Scientist: The target is a PaaI family thioesterase from Nocardioides: MVAAHAFDRRHEGAPGIAHGGALATVIDDLYGFLQYLVGGPAVTRRLEIEYLQPVLLDVTYRLEAHLTGRDGRRLQVEATITDPEGQRVLTSTAMFVLVDVAHFAAAYARSLESAITKTAEETGGPRGVEREPRP

The starting binder is: GPSFFERLYEAFRRRDPRVFFRLIKNFSKEQKEKAAKKILKRAEKKFKFSPEDSEKLEETLKEMLGLA

Colleague: Every structure and binding effect here is a computed estimate, with nothing measured.

Scientist: Does the variant with F4Y, R7Q, I24K and F47L enhance binding?

Colleague: No, predicted binding is about the same, so the start remains the baseline. The binder's loop residue 47, now a smaller leucine, keeps the target's A3, D29, L30 and F33 but loses V26 and L63. Binder Q7 gives up a salt bridge to target E132, while Y4 and K24 make no steady contact.

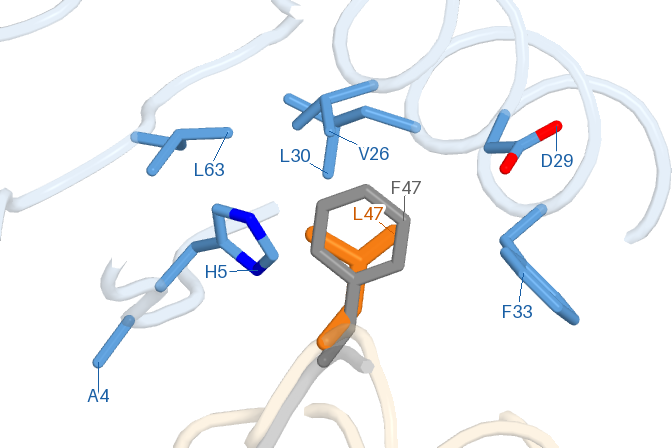
F47L near target V26, L30 and F33, with the old side chain gray, the new one orange and target residues blue. These views use one predicted model apiece and draw its polar contacts as dashes; some don't hold up in repeat predictions, and the text doesn't count them.

Scientist: Is it true that P17Q and T60V would leave binding unaffected?

Colleague: No, predicted binding rises sharply, and both enter the baseline. In the binder's second helix, Q17 keeps target F104 and adds P41. In its fourth, V60 loses threonine's hydrogen bond to the backbone of target Y36 but still rests against that residue, where a nonpolar side chain plausibly suits the ring. The pose also moves, so neither substitution gets sole credit.

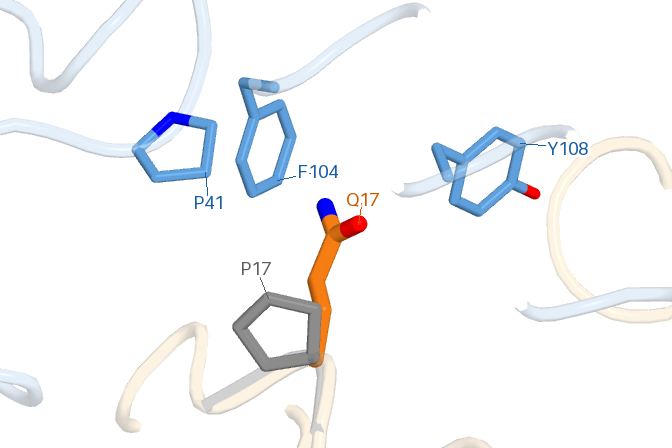
P17Q near target P41, F104 and Y108, with the old binder overlaid on the new pose.

Scientist: R15M, R22L, F47Y and K56V: good idea or bad idea for binding?

Colleague: Bad idea; predicted binding falls steeply, and the baseline stays. Binder M15 cannot keep arginine's hydrogen bond to target Q35. Binder Y47 hydrogen-bonds to target D29 but leaves A3 and L30, perhaps because its hydroxyl fits that largely nonpolar patch poorly. Binder V56 still touches target L37, and L22 has no steady partner.

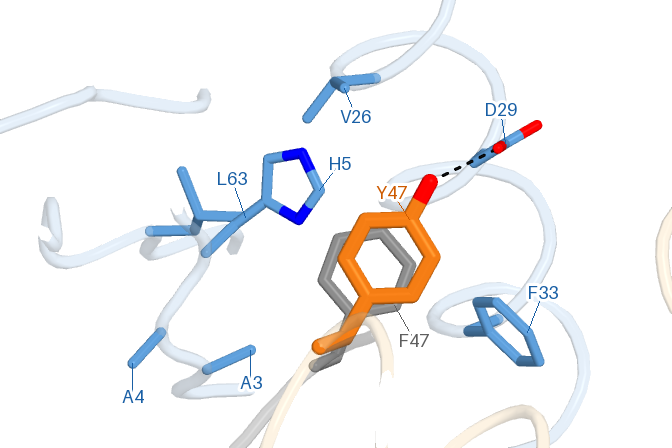
F47Y among target A3, V26, D29 and F33.

Scientist: What happens to binding if we go with F21Y and K46Y?

Colleague: It is predicted to improve, and both join the baseline. On the binder's third helix, Y46 trades lysine's salt bridge with target D29 for a hydrogen bond and packing there, while keeping its backbone bond to target H5. Tyrosine may suit this spot by offering both a broad ring and a polar tip. Binder residue 21 lies against target Y108 before and after.

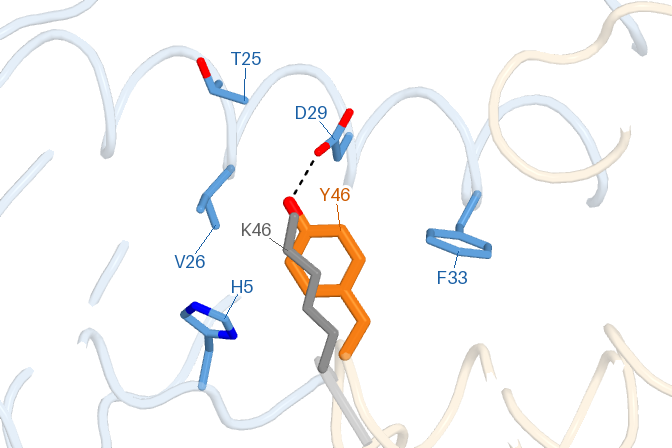
K46Y beside target H5 and D29.

Scientist: Do Q17F and Y21F enhance binding?

Colleague: No, they reduce predicted binding, and neither is kept. Binder F17 retains target P41 and picks up Y36 and F104, but both it and F21 lose target Y108. That loss may matter, although phenylalanine at 21 does reach Y108 in earlier designs.

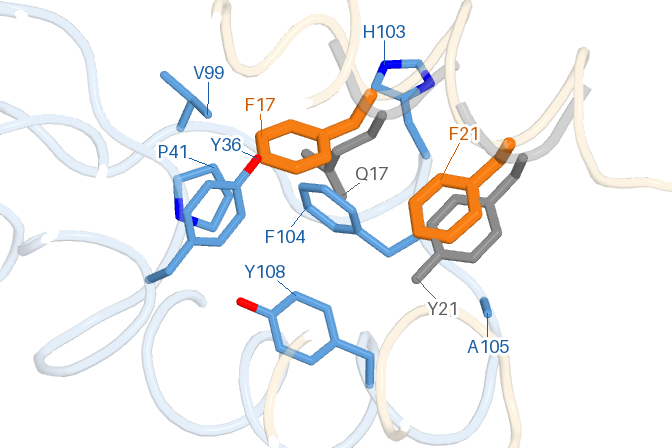
Q17F and Y21F with target Y36, P41, F104 and Y108.

Scientist: Would Y46D and D53Y leave binding unaffected?

Colleague: No, it is expected to drop a long way, so the baseline holds. Binder D46 keeps the backbone bond to target H5 but loses D29, which a second negative charge could repel. In the binder's fourth helix, Y53 reaches target F33 and L37 but gives up aspartate's hydrogen bond to the V2 backbone.

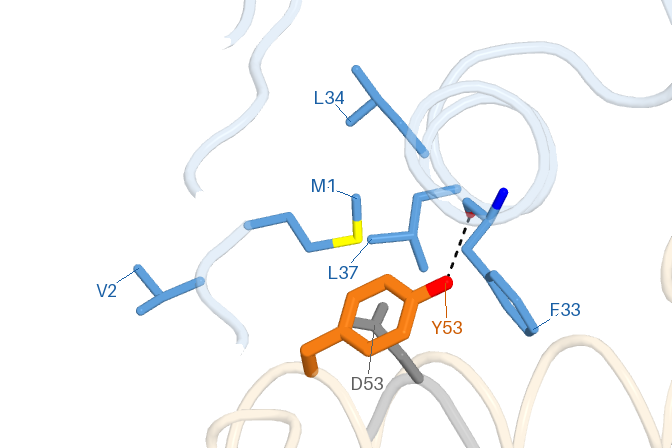
D53Y near target M1, V2, F33 and L37.

Scientist: Are R13M and D53E a good idea or a bad one?

Colleague: Bad; modelled binding is much weaker, and we keep the baseline. In the binder's first helix, M13 replaces a salt bridge to target D29 with packing on D29 and F33. Binder E53 keeps its charge yet loses the bond to target V2, suggesting that side-chain length matters. As the pose shifts, binder Y46 also loses its hydrogen bonds to target H5 and D29.

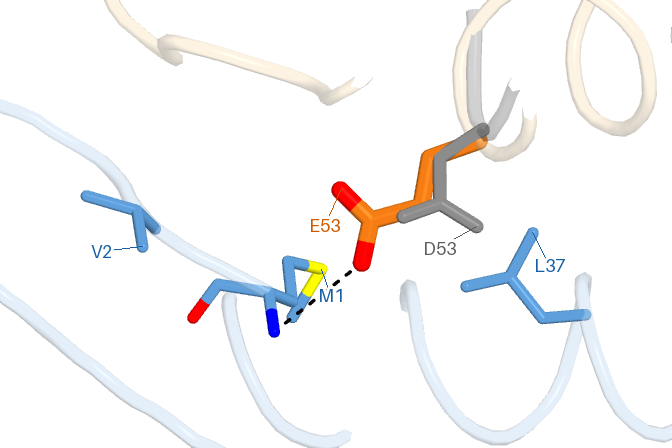
D53E near target M1, V2 and L37, with the old binder overlaid on the new pose.

Scientist: What happens with A43K and M64F?

Colleague: Predicted binding gets far weaker, and both are dropped. Binder K43 still meets target F33, but brings a long, charged side chain where alanine sat. Binder F64 only grazes target Y36, which flexible methionine packed against. The binder moves, breaking hydrogen bonds from its F12 to target Y36 and its Y46 to target D29, so the extra bulk may disturb the fit.

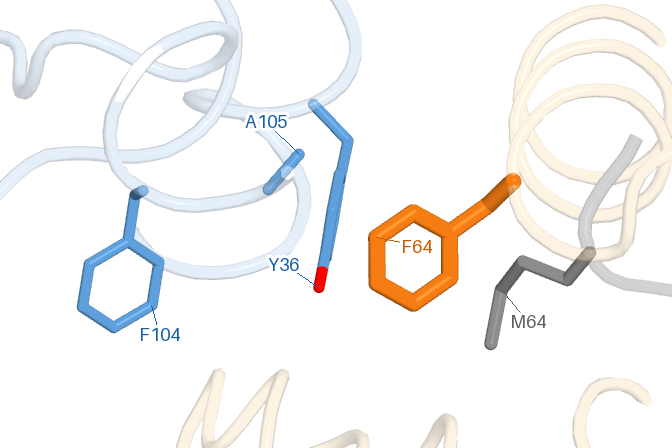
M64F with target Y36, F104 and A105.

Scientist: Does combining R15N, Y21V, D53W and L57Y enhance binding?

Colleague: No, the prediction is far worse, with no reliable placement of the binder, so the baseline stands. In the baseline, binder R15 and D53 hydrogen-bond to target Q35 and V2, Y21 meets target Y108, and L57 lies against target F33 and L37. Shortening two side chains and enlarging two could disrupt any of these.

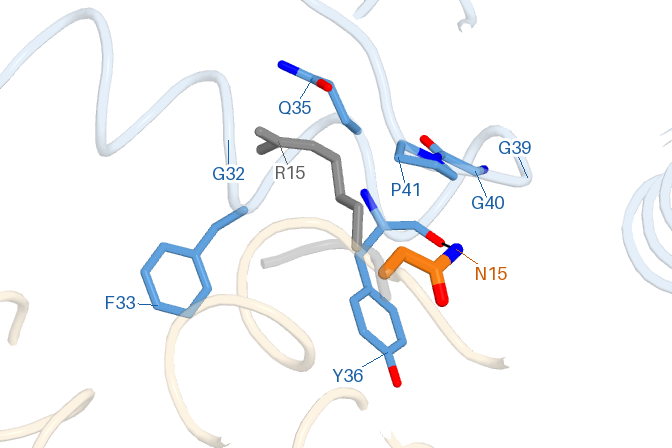
R15N near target G32, Q35, Y36 and P41.

Scientist: Is it true that R18K, Y21H, F47K and D53K would leave binding unaffected?

Colleague: No, predicted binding plunges, and none is adopted. The pose is too uncertain to read new contacts. Binder K47 would put a charge where phenylalanine meets target V26, L30 and F33, and K53 reverses the charge of the residue bonded to target V2. Binder H21 shrinks the ring facing target Y108, while R18 has no steady contact to lose.

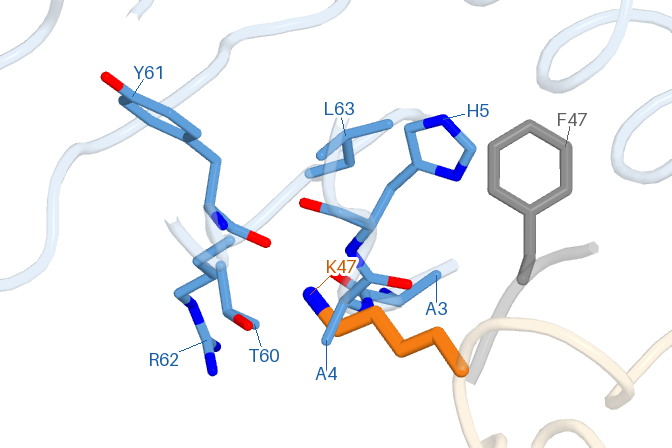
F47K near target A3, H5 and L63, with the variant overlaid on the earlier design's pose.

Scientist: R13L with S50G: good or bad for binding?

Colleague: Neither, really. Predicted binding holds steady, and the baseline is unchanged. Binder L13 packs against target D29 and F33 without the salt bridge, and G50 loses the backbone pairing with target V2. In the shifted pose, binder R14 and R15 form salt bridges with target D29 and D28, which may compensate.

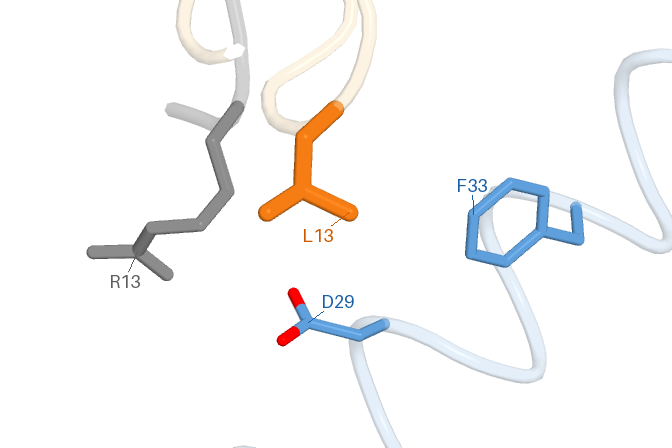
R13L beside target D29 and F33.

Scientist: What if we go with F12S, V19T, F47M and F49L?

Colleague: Binding gets much weaker in the prediction, so the baseline stays. Binder S12 still hydrogen-bonds to target Y36 but loses phenylalanine's packing against F33 and Y36. Binder M47 keeps most of its neighbours, L49 keeps target M1 and F33, and T19 makes no steady contact. The missing ring at 12 is a plausible cause, though binder R15 also loses its bond to target Q35.

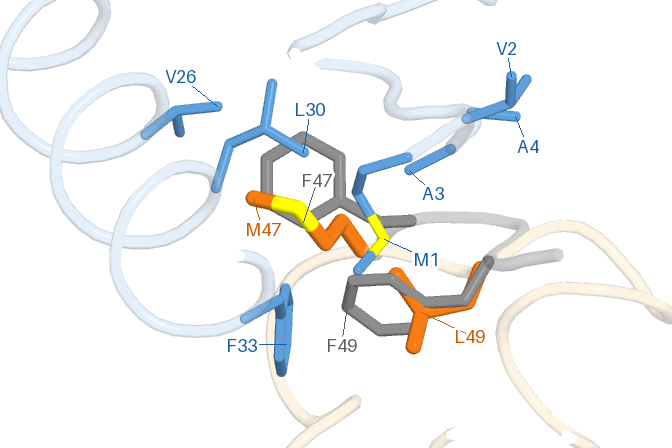
F47M and F49L near target M1, A3, L30 and F33.

Scientist: Does the A43I and E63F variant enhance binding?

Colleague: No, it lowers predicted binding and is set aside. Binder I43 touches target F33 as alanine did, and binder F63 adds a contact with target A105. The contacts don't explain the decline, though a branched side chain at 43 might be awkward.

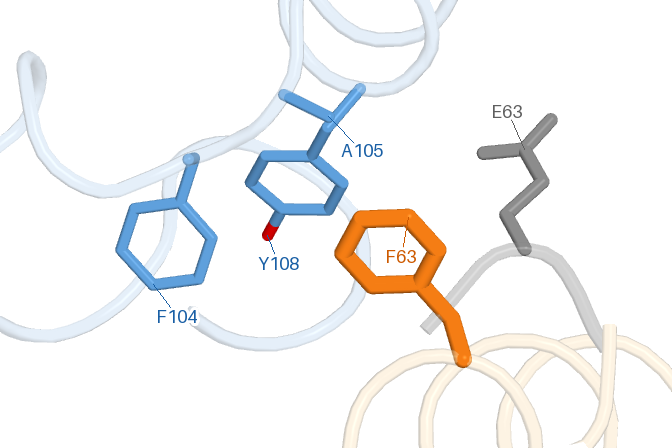
E63F near target F104, A105 and Y108.

Scientist: Would binding be unaffected by F12H and Y21E?

Colleague: No, it is predicted to fall heavily, with no dependable pose, and the baseline remains. Binder F12 normally rests against target F33 and Y36, and binder Y21 against target Y108. A more polar histidine and a charged glutamate probably match those aromatic surfaces poorly.

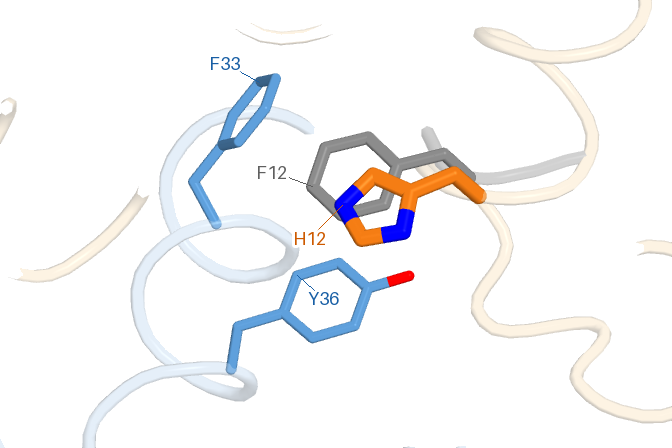
F12H near target F33 and Y36, with the variant overlaid on the earlier design's pose.

Scientist: Good idea or bad idea: F47Y and K48R?

Colleague: Bad idea; computed affinity drops substantially, and neither carries forward. Binder R48 preserves the backbone pairing with target A4. Binder Y47 again leaves target A3 and L30 and bonds to D29, while binder Y46 loses its hold on D29. The tyrosines may compete, but Y47 also appears in a poor design with lysine at 46, so a mismatched hydroxyl is the broader explanation.

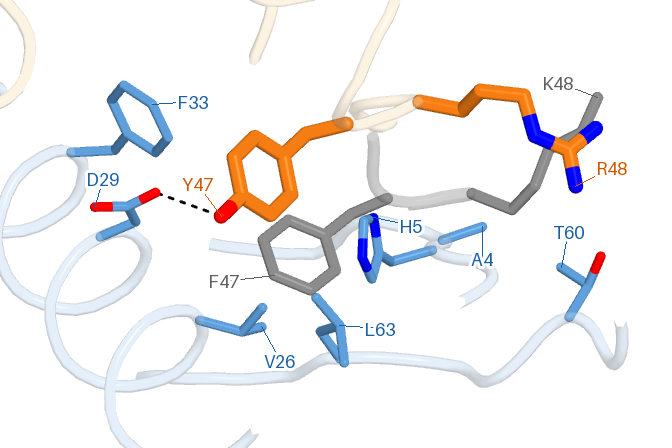
F47Y and K48R near target A4, H5, D29 and F33.

Scientist: What happens to binding with Y46H and E63D?

Colleague: It is modelled as far weaker, and we stay with the baseline. Binder H46 keeps the hydrogen bonds to target H5 and D29, but no longer packs against H5. Binder residue 63 has no steady contact either way. Tyrosine's larger ring may matter, although the contact change is small for such a drop.

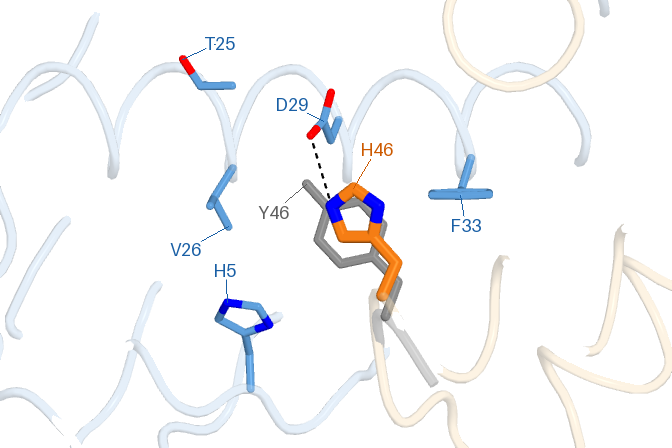
Y46H beside target H5 and D29.

Scientist: Do F12S, V19I, Y21F and K56R enhance binding?

Colleague: No, they greatly reduce predicted binding and leave the pose uncertain, so none is kept. Three are conservative: binder 19 has no steady partner in the baseline, 21 faces target Y108, and 56 faces target L37. F12S again removes the ring from target F33 and Y36, making it the likeliest suspect, though Y21F also features in another weaker design.

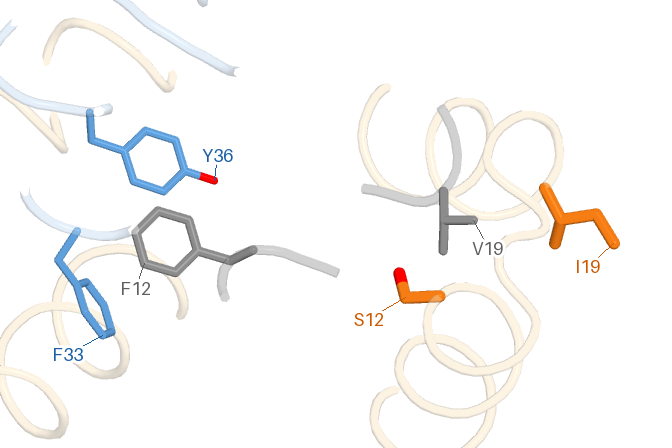
F12S and V19I with target F33 and Y36, the variant overlaid on the earlier design's pose.

Scientist: Is it true that R18V, V19T, I39V and F47L would leave binding unaffected?

Colleague: No, predicted binding rises, and all four enter the baseline. Binder V18 packs against target Y108, where arginine made no steady contact. Binder L47 touches less of the target but keeps H5, L30 and F33, and T19 and V39 have no steady partners. The pose shifts, letting binder R13 reach target F33 and R15 form a salt bridge with target D28. F47L also appears in a neutral trial, so it may simply be tolerated.

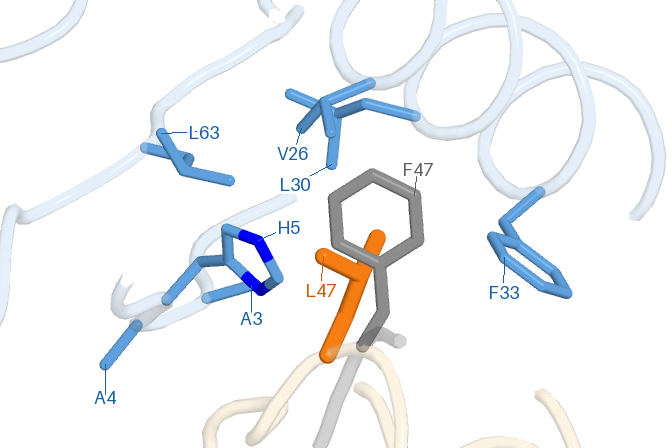
F47L near target H5, L30 and F33.

Scientist: Which design comes out best overall?

Colleague: This latest baseline, predicted to bind far better than the start, with a confidently modelled interface. It carries P17Q, R18V, V19T, F21Y, I39V, K46Y, F47L and T60V: GPSFFERLYEAFRRRDQVTFYRLIKNFSKEQKEKAAKKVLKRAEKYLKFSPEDSEKLEEVLKEMLGLA

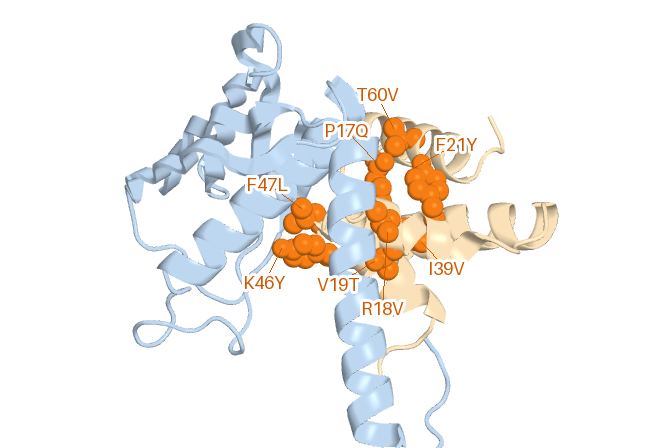
The final complex, with the target pale blue, the binder pale orange and side chains that differ from the start as orange spheres.

Scientist: What does this target want from a binder?

Colleague: The predictions favor nonpolar cover for the target helix bearing F33, Y36 and L37. The binder supplies it with an aromatic F12, a small A43, leucine or phenylalanine at 47, and F49, L57, V60 and M64. Binder V18 adds a nonpolar contact with target Y108.

Along the target's opening strand, they favor backbone pairing from binder 46, 48 and 50, plus a short aspartate at 53 bonding to target V2. The target's acidic D28 and D29 suit arginine at binder 15 and tyrosine at 46, while the salt bridge from binder 13 appears replaceable.

The predictions argue against polar residues at binder 12, tyrosine or lysine at 47, bulk at 43, and replacing R15, Y46 or D53. Since every trial combines substitutions, each preference remains an inference.